The target was the thiamine biosynthesis protein ThiS from Epsilonproteobacteria: MLVCDGVNGMKKVWINGEEREFLDALTLLEMIESLGIMEKVMAAAVNTQIIKQAEWGAFIPKAGDRIELLQFVGGGER

The starting binder was a 118-residue nanobody: EVQLQESGGGLVQAGGSLRLSCAASGSSVSRYVIGWYRQAPGKQREVVAVIAISGRANYVDSVKGRFTISRDNAKNTVYLQMNSLKPEDTAVYYCNVYTGVPSDGGEWGKGTLVTVSS

A model of the two together, with the target as the first chain:
């Protein structure tokens, strides 16, 4: 079903198994920043494809994308 | 930890302009992704504009080209400049930290009422 009027420039994505709704144009970097975990995230995958940190600011997830964020749990390097 | 207070609402004729202010205290507004939201009578609160930590702005389709979100770090304030206002923009406007969760644990202010007459 087409919902372009009802969507109003919003998209739903999954982040670590939880559904969230963001503006269409938000990048992966901006989503991570909005979650307040930017300094904790070591790696990000979208639909099982690793997105390098240098690319987060240019990557725009699509509606329905499954985003997995691997978070730093202490004493790591990178 | 950041506290946000909205102001600048009022009554305006269709085609008019208003600037809303979201004054922050307790922390720098630049540390957060900030959204302007609105709630019309009988509707759920919904985001209309977001400003990223970088200062990059994003908008829902219904306000693109008419609304501009901006940030003044020296005044610790986020603004929403609303031009070409339409009656359907009538709502109570709120600012808050934007997290992509419809119901986050943050507190909502009283908002600022914008009424656009036809």
């Amino acid at each position: 079903m087409l919902v372009c009027d009802g969507v109003n420039g919003m998209k739903k994505v999954w982040i670590n198994g939880e559904e969230r709704e963001f503006l269409d144009a938000l990048t992966l970097l901006e989503m991570i920043e909005s979650l307040g975990i930017m300094e904790k995230v070591m790696a990000a995958a979208v639909n099982t494809q690793i997105i390098k940190q240098a690319e987060w600011g240019a990557f725009i997830p699509k509606a329905g994308d499954r985003i997995e964020l691997l978070q730093f749990v202490g004493g790591g390097e990178r | 930890e950041v506290q946000l207070q909205e102001s600048g609402g009022g009554l305006v004729q269709a085609g008019g302009s208003l600037r809303l202010s979201c004054a922050a205290s307790g922390s720098s507004v630049s540390r957060y992704v900030i959204g302007w939201y609105r709630q019309a009578p009988g509707k759920q609160r919904e985001v209309v504009a977001v400003i990223a930590i970088s200062g990059r702005a994003n908008y829902v389709d219904s306000v693109k080209g008419r609304f501009t979100i901006s940030r003044d770090n020296a005044k610790n304030t986020v603004y929403l400049q609303m031009n070409s206002l339409k009656p359907e923009d009538t709502a109570v406007y709120y600012c808050n930290v934007y997290t992509g969760v419809p119901s986050d644990g943050g507190e909502w202010g009283k908002g600022t009422l914008v009424t656009v007459s036809s």

The site spanned a target loop at Asn8 and Gly9, strand residues including Met10 and Arg20 to Leu23, a loop from Ala25 to Thr27, and a helix bearing Glu30, Glu33 and Ser34. Numbering ran sequentially along each chain, without an antibody scheme.

All structures and binding effects, however reasonable, were computed rather than measured. Each design was made from and compared with the reference, the best design so far.

## Design 1

Histidine went in place of binder Tyr59, which grazed target Leu23, and valine in place of Gly100, whose backbone hydrogen-bonded to that of target Glu21. The design scored far below the reference and had no reliable pose. A branched side chain may have obstructed the close approach of CDR3 to the target strand, although neither mutation was tested alone.

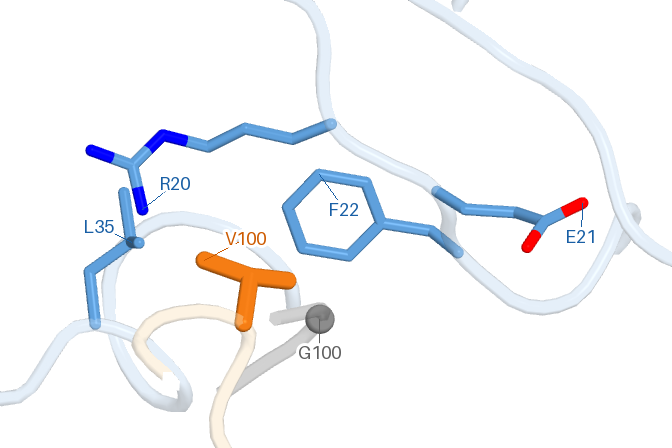
Valine in place of Gly100, with the old residue gray, the new one orange, and target Arg20, Glu21, Phe22 and Leu35 blue. In every panel, a dashed line is a polar contact in that particular model; the text follows the consensus of the predictions, so the two can differ.

## Design 2

Valine in place of Asn58 changed a CDR2 residue lying against target Leu23 and Leu26, while tryptophan in place of Gly100 changed the backbone partner of target Glu21. Together they were predicted to weaken binding greatly. The complex could not be modelled confidently, perhaps because the indole needed too much room.

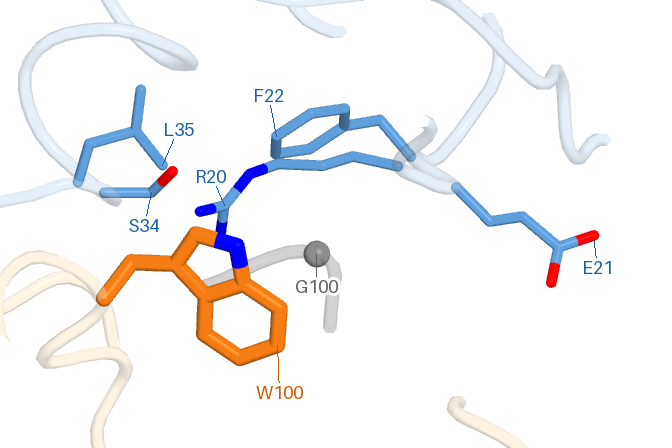
Tryptophan in place of Gly100, laid onto the reference pose near target Glu21, Phe22 and Leu35.

## Design 3

The sole mutation was isoleucine in place of Val33, a CDR1 residue resting on target Glu33 and Ser34. This was a poorer predicted binder. Isoleucine kept both contacts and also reached target Glu30. Valine may already have fitted the helix well, with little to gain from more hydrocarbon beside a carboxylate.

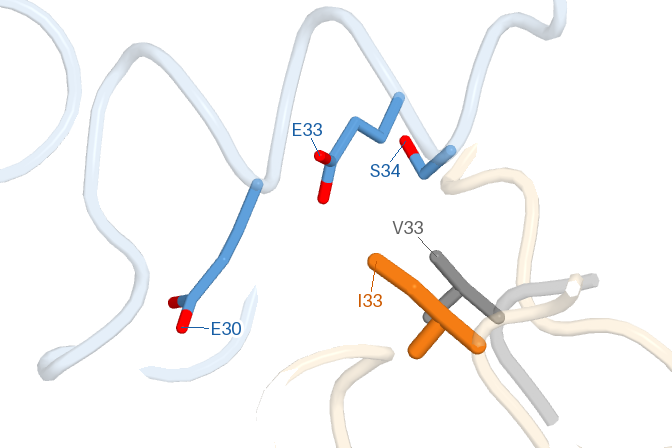
Isoleucine in place of Val33, with target Glu30, Glu33 and Ser34.

## Design 4

The binder received methionine in place of Asn58, lysine in place of Tyr98 and aspartate in place of Gly100. All three original residues contacted the target between Glu21 and Leu26; the tyrosine lay against Phe22 and Leu26 and hydrogen-bonded to the backbones of Glu21 and Leu23.

The result was far inferior by the score, and its pose was uncertain. Trading an aromatic ring for a charge probably suited this hydrophobic patch poorly, though the other mutations could have contributed.

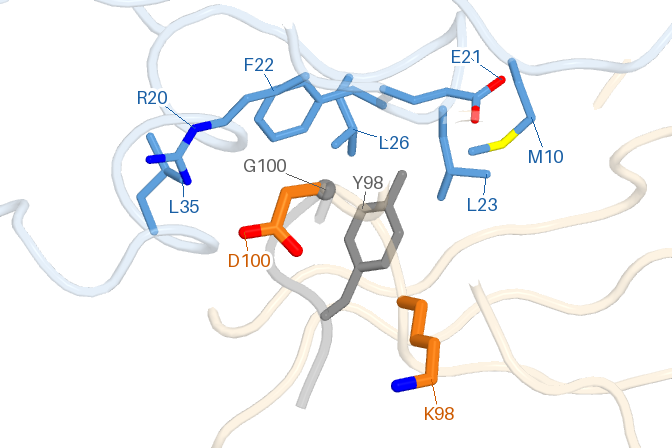
Lysine in place of Tyr98 and aspartate in place of Gly100, near target Glu21, Phe22 and Leu23.

## Design 5

Serine went in place of binder Arg56, which formed a salt bridge with target Glu30 and a hydrogen bond to the Ala25 backbone. Leucine went in place of Val101, which touched target Arg20. The design scored below the reference. Leucine reached target Glu18 as well as Arg20, but serine only brushed Glu30, suggesting that arginine's reach and charge had been useful.

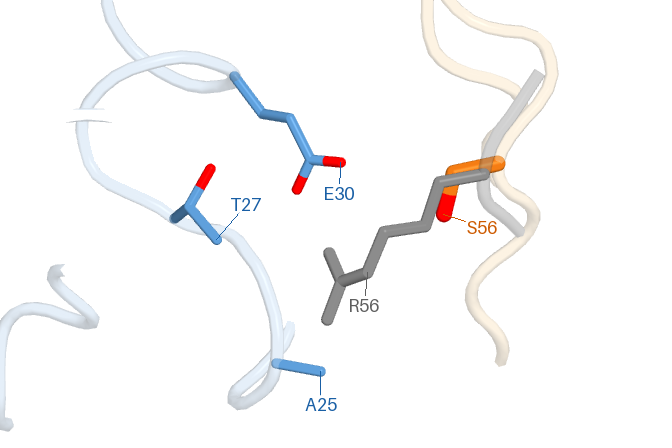
Serine in place of Arg56, with target Ala25, Thr27 and Glu30.

## Design 6

Leucine in place of Val50 altered a contact with target Leu23, and alanine in place of Gly100 added a methyl beside target Glu21. Predicted binding weakened sharply, and no dependable pose emerged. Position 100 may have needed glycine's small size or backbone freedom, but crowding at position 50 was also possible.

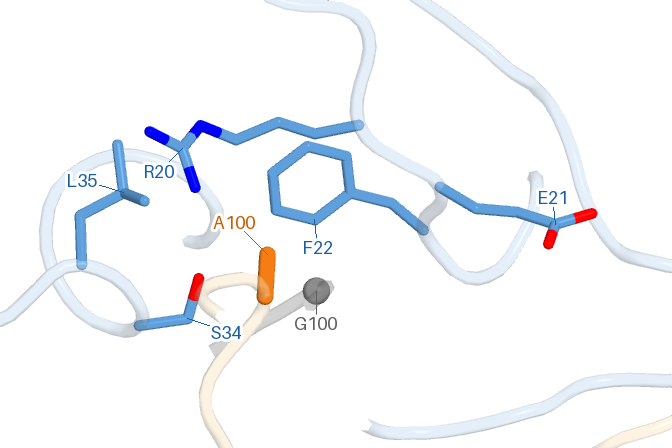
Alanine in place of Gly100, near target Arg20, Glu21 and Phe22.

## Design 7

This design had isoleucine in place of Val33, leucine in place of Ala52 and aspartate in place of Gly100. The valine had touched target Glu33 and Ser34, the alanine Glu30, and the glycine Glu21. It was a much poorer predicted binder, with no settled placement. Isoleucine alone had cost less, so the other mutations probably added to the loss.

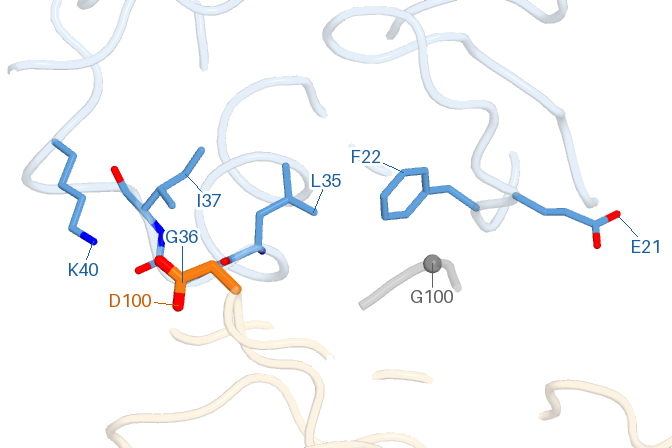
Aspartate in place of Gly100, laid onto the reference pose near target Glu21, Phe22 and Leu35.

## Design 8

Methionine went in place of Val33 and valine in place of Ile53, both binder positions touching target Glu33. Aspartate went in place of Tyr98, against the target strand. The combination scored far below the reference.

Methionine contacted target Leu26, Glu30 and Ser34, and valine still met Glu33, but aspartate made only glancing contacts. Binder Arg56 also lost its hydrogen bond to target Ala25, and binder Val60 its contact with target Leu23. Removing the ring may have loosened the wider interface.

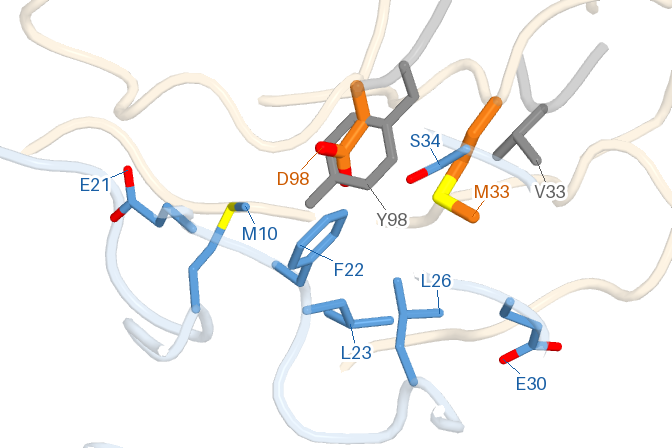
Aspartate in place of Tyr98 and methionine in place of Val33, near target Phe22, Leu23, Leu26 and Ser34.

## Design 9

The mutations were leucine in place of Ile53, which touched target Glu33, and asparagine in place of Val101, which touched target Arg20. The pair was predicted to strengthen binding, and this design became the reference. Leucine kept its contact, while asparagine scarcely reached the arginine. These contacts did not explain the gain.

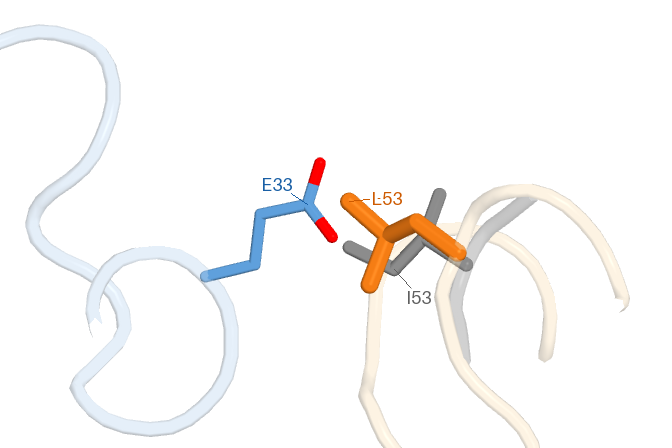
Leucine in place of Ile53, with target Glu33.

## Design 10

Alanine went in place of Asn58, which lay against target Leu23 and Leu26, and histidine in place of Tyr59, which grazed that same Leu23. Glutamate went in place of Asp104, a salt-bridge partner of target Arg20. The design was superior by the score, and all three mutations were carried forward.

Alanine still met target Leu23, histidine brushed it, and binder Val47 now touched it too. Glutamate kept the salt bridge despite approaching the like charge of target Glu18. Closer seating around the leucine may have helped, but no single mutation could be credited.

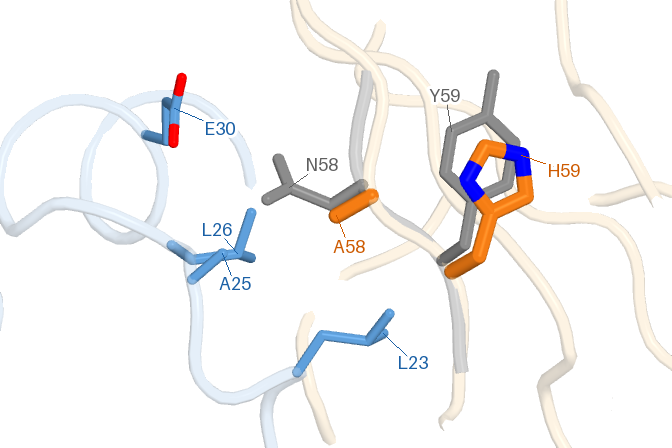
Alanine in place of Asn58 and histidine in place of Tyr59, near target Leu23 and Leu26.

## Design 11

Asparagine was put in place of Val50, a CDR2 residue resting on target Leu23. This alone was predicted to weaken binding greatly and left the pose unresolved. An amide against leucine would probably have shed water without finding replacement hydrogen bonds.

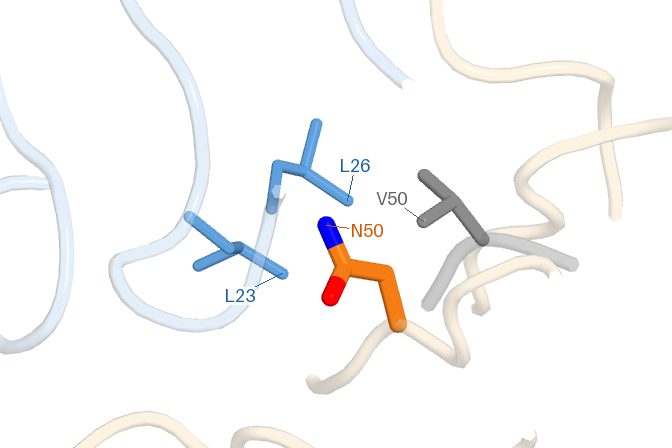
Asparagine in place of Val50, with target Leu23 and Leu26.

## Design 12

The binder received valine in place of Thr99, whose backbone hydrogen-bonded to target Arg20. It scored far below the reference. That bond vanished, and valine only skimmed target Ser34. Binder Tyr98 lost its hydrogen bond to target Glu21, and binder Ala58 and Val60 lost contact with target Leu23 and Met10, respectively. Since valine and threonine have similar shapes, the hydroxyl may have helped organize CDR3.

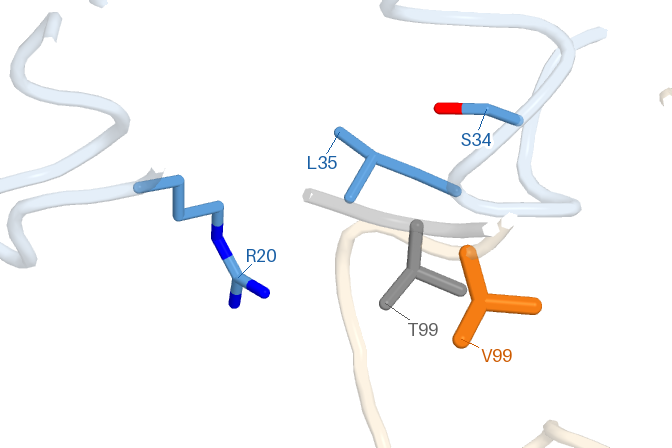
Valine in place of Thr99, with target Arg20, Ser34 and Leu35.

## Design 13

Tyrosine went in place of Leu53, beside target Glu33, and arginine in place of Tyr98, which lay against target Phe22 and Leu26. By the score the design was far inferior, and it lacked a trustworthy pose. As with lysine and aspartate, charge at position 98 was a plausible but unisolated cause.

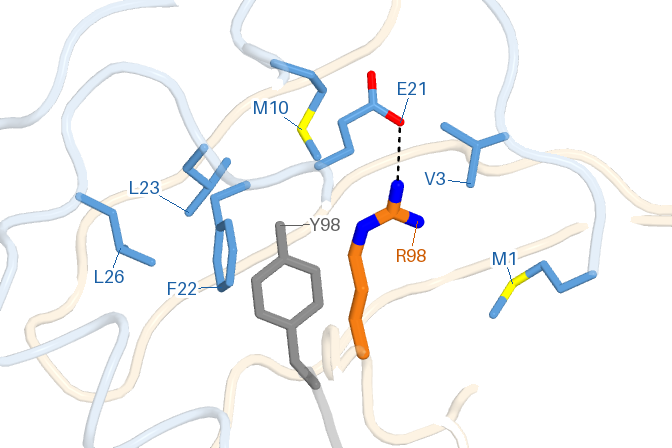
Arginine in place of Tyr98, near target Met10, Phe22, Leu23 and Leu26.

## Design 14

Phenylalanine in place of Tyr98 removed the hydroxyl from a residue that hydrogen-bonded to the target backbone at Glu21 and Leu23. The design scored above the reference and replaced it. Those bonds disappeared, but the ring lay against target Phe22 and Leu23, and binder Val50 gained contact with target Leu26. Better hydrophobic packing apparently outweighed the bonds, perhaps because burying a hydroxyl had carried its own cost.

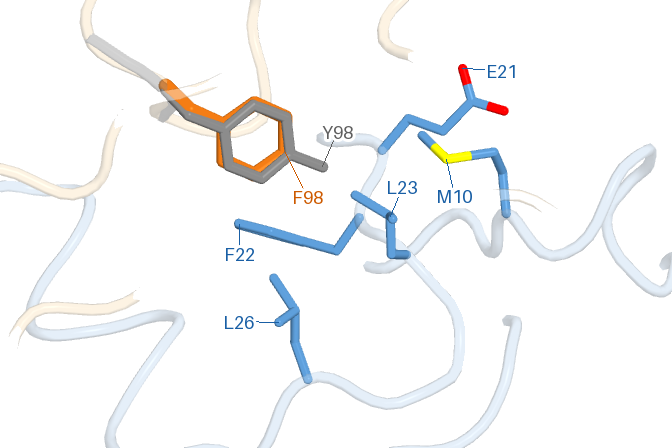
Phenylalanine in place of Tyr98, near target Glu21, Phe22 and Leu23.

## Design 15

This design combined threonine in place of Val33, tyrosine in place of Phe98 and arginine in place of Gly100. The valine had touched the target helix, and the other two its strand. It was a far poorer predicted binder, with no convincing pose. Restoring tyrosine reversed a favorable mutation, and every other design lacking Gly100 had fared similarly, so both may have contributed.

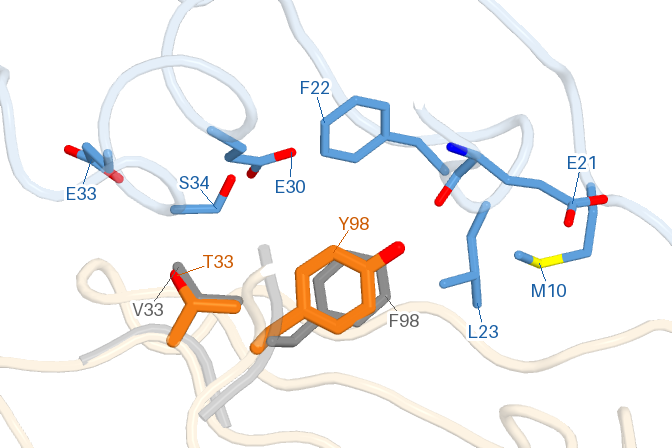
Tyrosine in place of Phe98 and threonine in place of Val33, laid onto the reference pose near target Phe22, Leu23, Glu33 and Ser34.

## Design 16

Leucine went in place of Arg56, the partner of target Ala25 and Glu30, and aspartate in place of Asn101, which brushed target Arg20. The mutations were predicted to weaken binding severely, and the binder could not be placed reliably. Leucine could supply neither of arginine's polar interactions, a likely cause, though the added acid may also have suited this glutamate-rich site poorly.

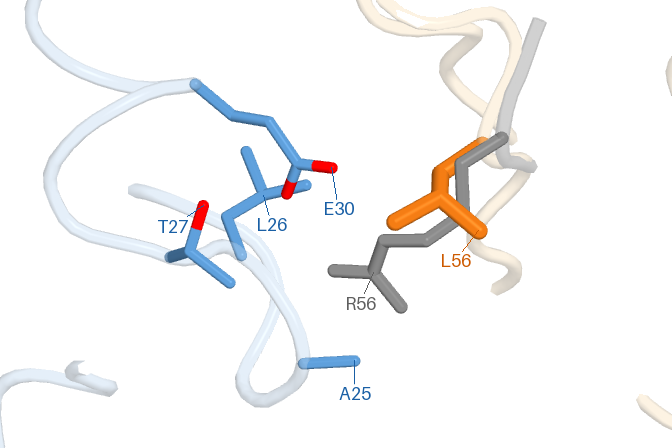
Leucine in place of Arg56, laid onto the reference pose near target Ala25 and Glu30.

## Design 17

Tyrosine went in place of Val50, which touched target Leu23 and Leu26, and threonine in place of Phe98, which touched target Phe22 and Leu23. The result scored far below the reference and gave no credible complex. One side of the hydrophobic patch may have been overfilled and the other left uncovered.

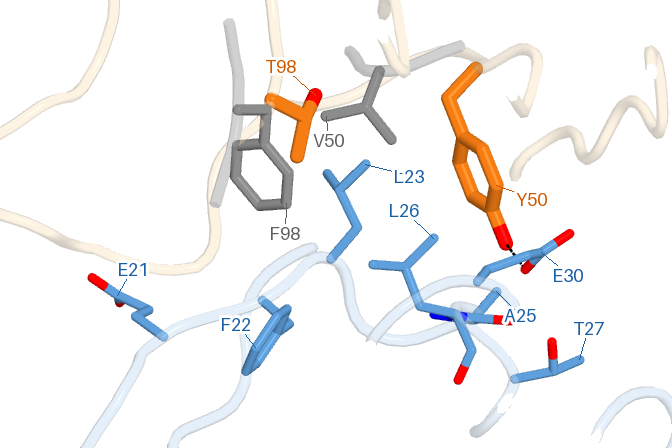
Tyrosine in place of Val50 and threonine in place of Phe98, near target Phe22, Leu23 and Leu26.

## Design 18

Alanine in place of Phe98 removed the ring lying against target Phe22 and Leu23. This design was far inferior by the score, and its placement was doubtful. As a lone mutation, it suggested that the position needed a large packing surface as well as nonpolar character.

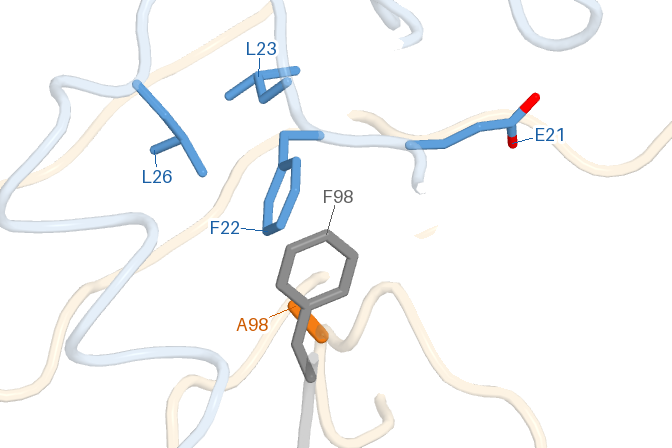
Alanine in place of Phe98, with target Glu21, Phe22, Leu23 and Leu26.

## What the predictions favored

Design 14 was the best overall, a far better predicted binder than the start: EVQLQESGGGLVQAGGSLRLSCAASGSSVSRYVIGWYRQAPGKQREVVAVIALSGRAAHVDSVKGRFTISRDNAKNTVYLQMNSLKPEDTAVYYCNVFTGNPSEGGEWGKGTLVTVSS

It carried Leu53, Ala58, His59, Phe98, Asn101 and Glu104, and its interface was modelled with confidence.

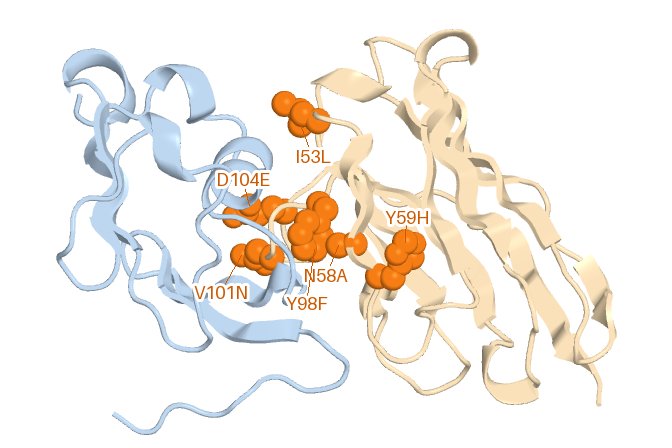
The final complex, with the target pale blue, the binder pale orange and side chains differing from the start as orange spheres.

The predictions favored nonpolar cover for target Phe22, Leu23 and Leu26: an aromatic ring at binder position 98, preferably phenylalanine, and a compact valine at 50. They favored binder Thr99 and Gly100 for backbone bonding to the target strand, and a long, positive Arg56 opposite target Glu30, although positions 56 and 100 were never mutated alone.

Aliphatic binder residues Val33, Ala52 and Leu53 lined the target helix, and an acid at 104 paired with target Arg20. Framework residues 47 and 60 to 62 met target Asn8 to Met10 but went untested. The predictions argued against a charged or small residue at 98, a polar or bulky one at 50, enlarging Val33, and giving up Arg56, Thr99 or Gly100.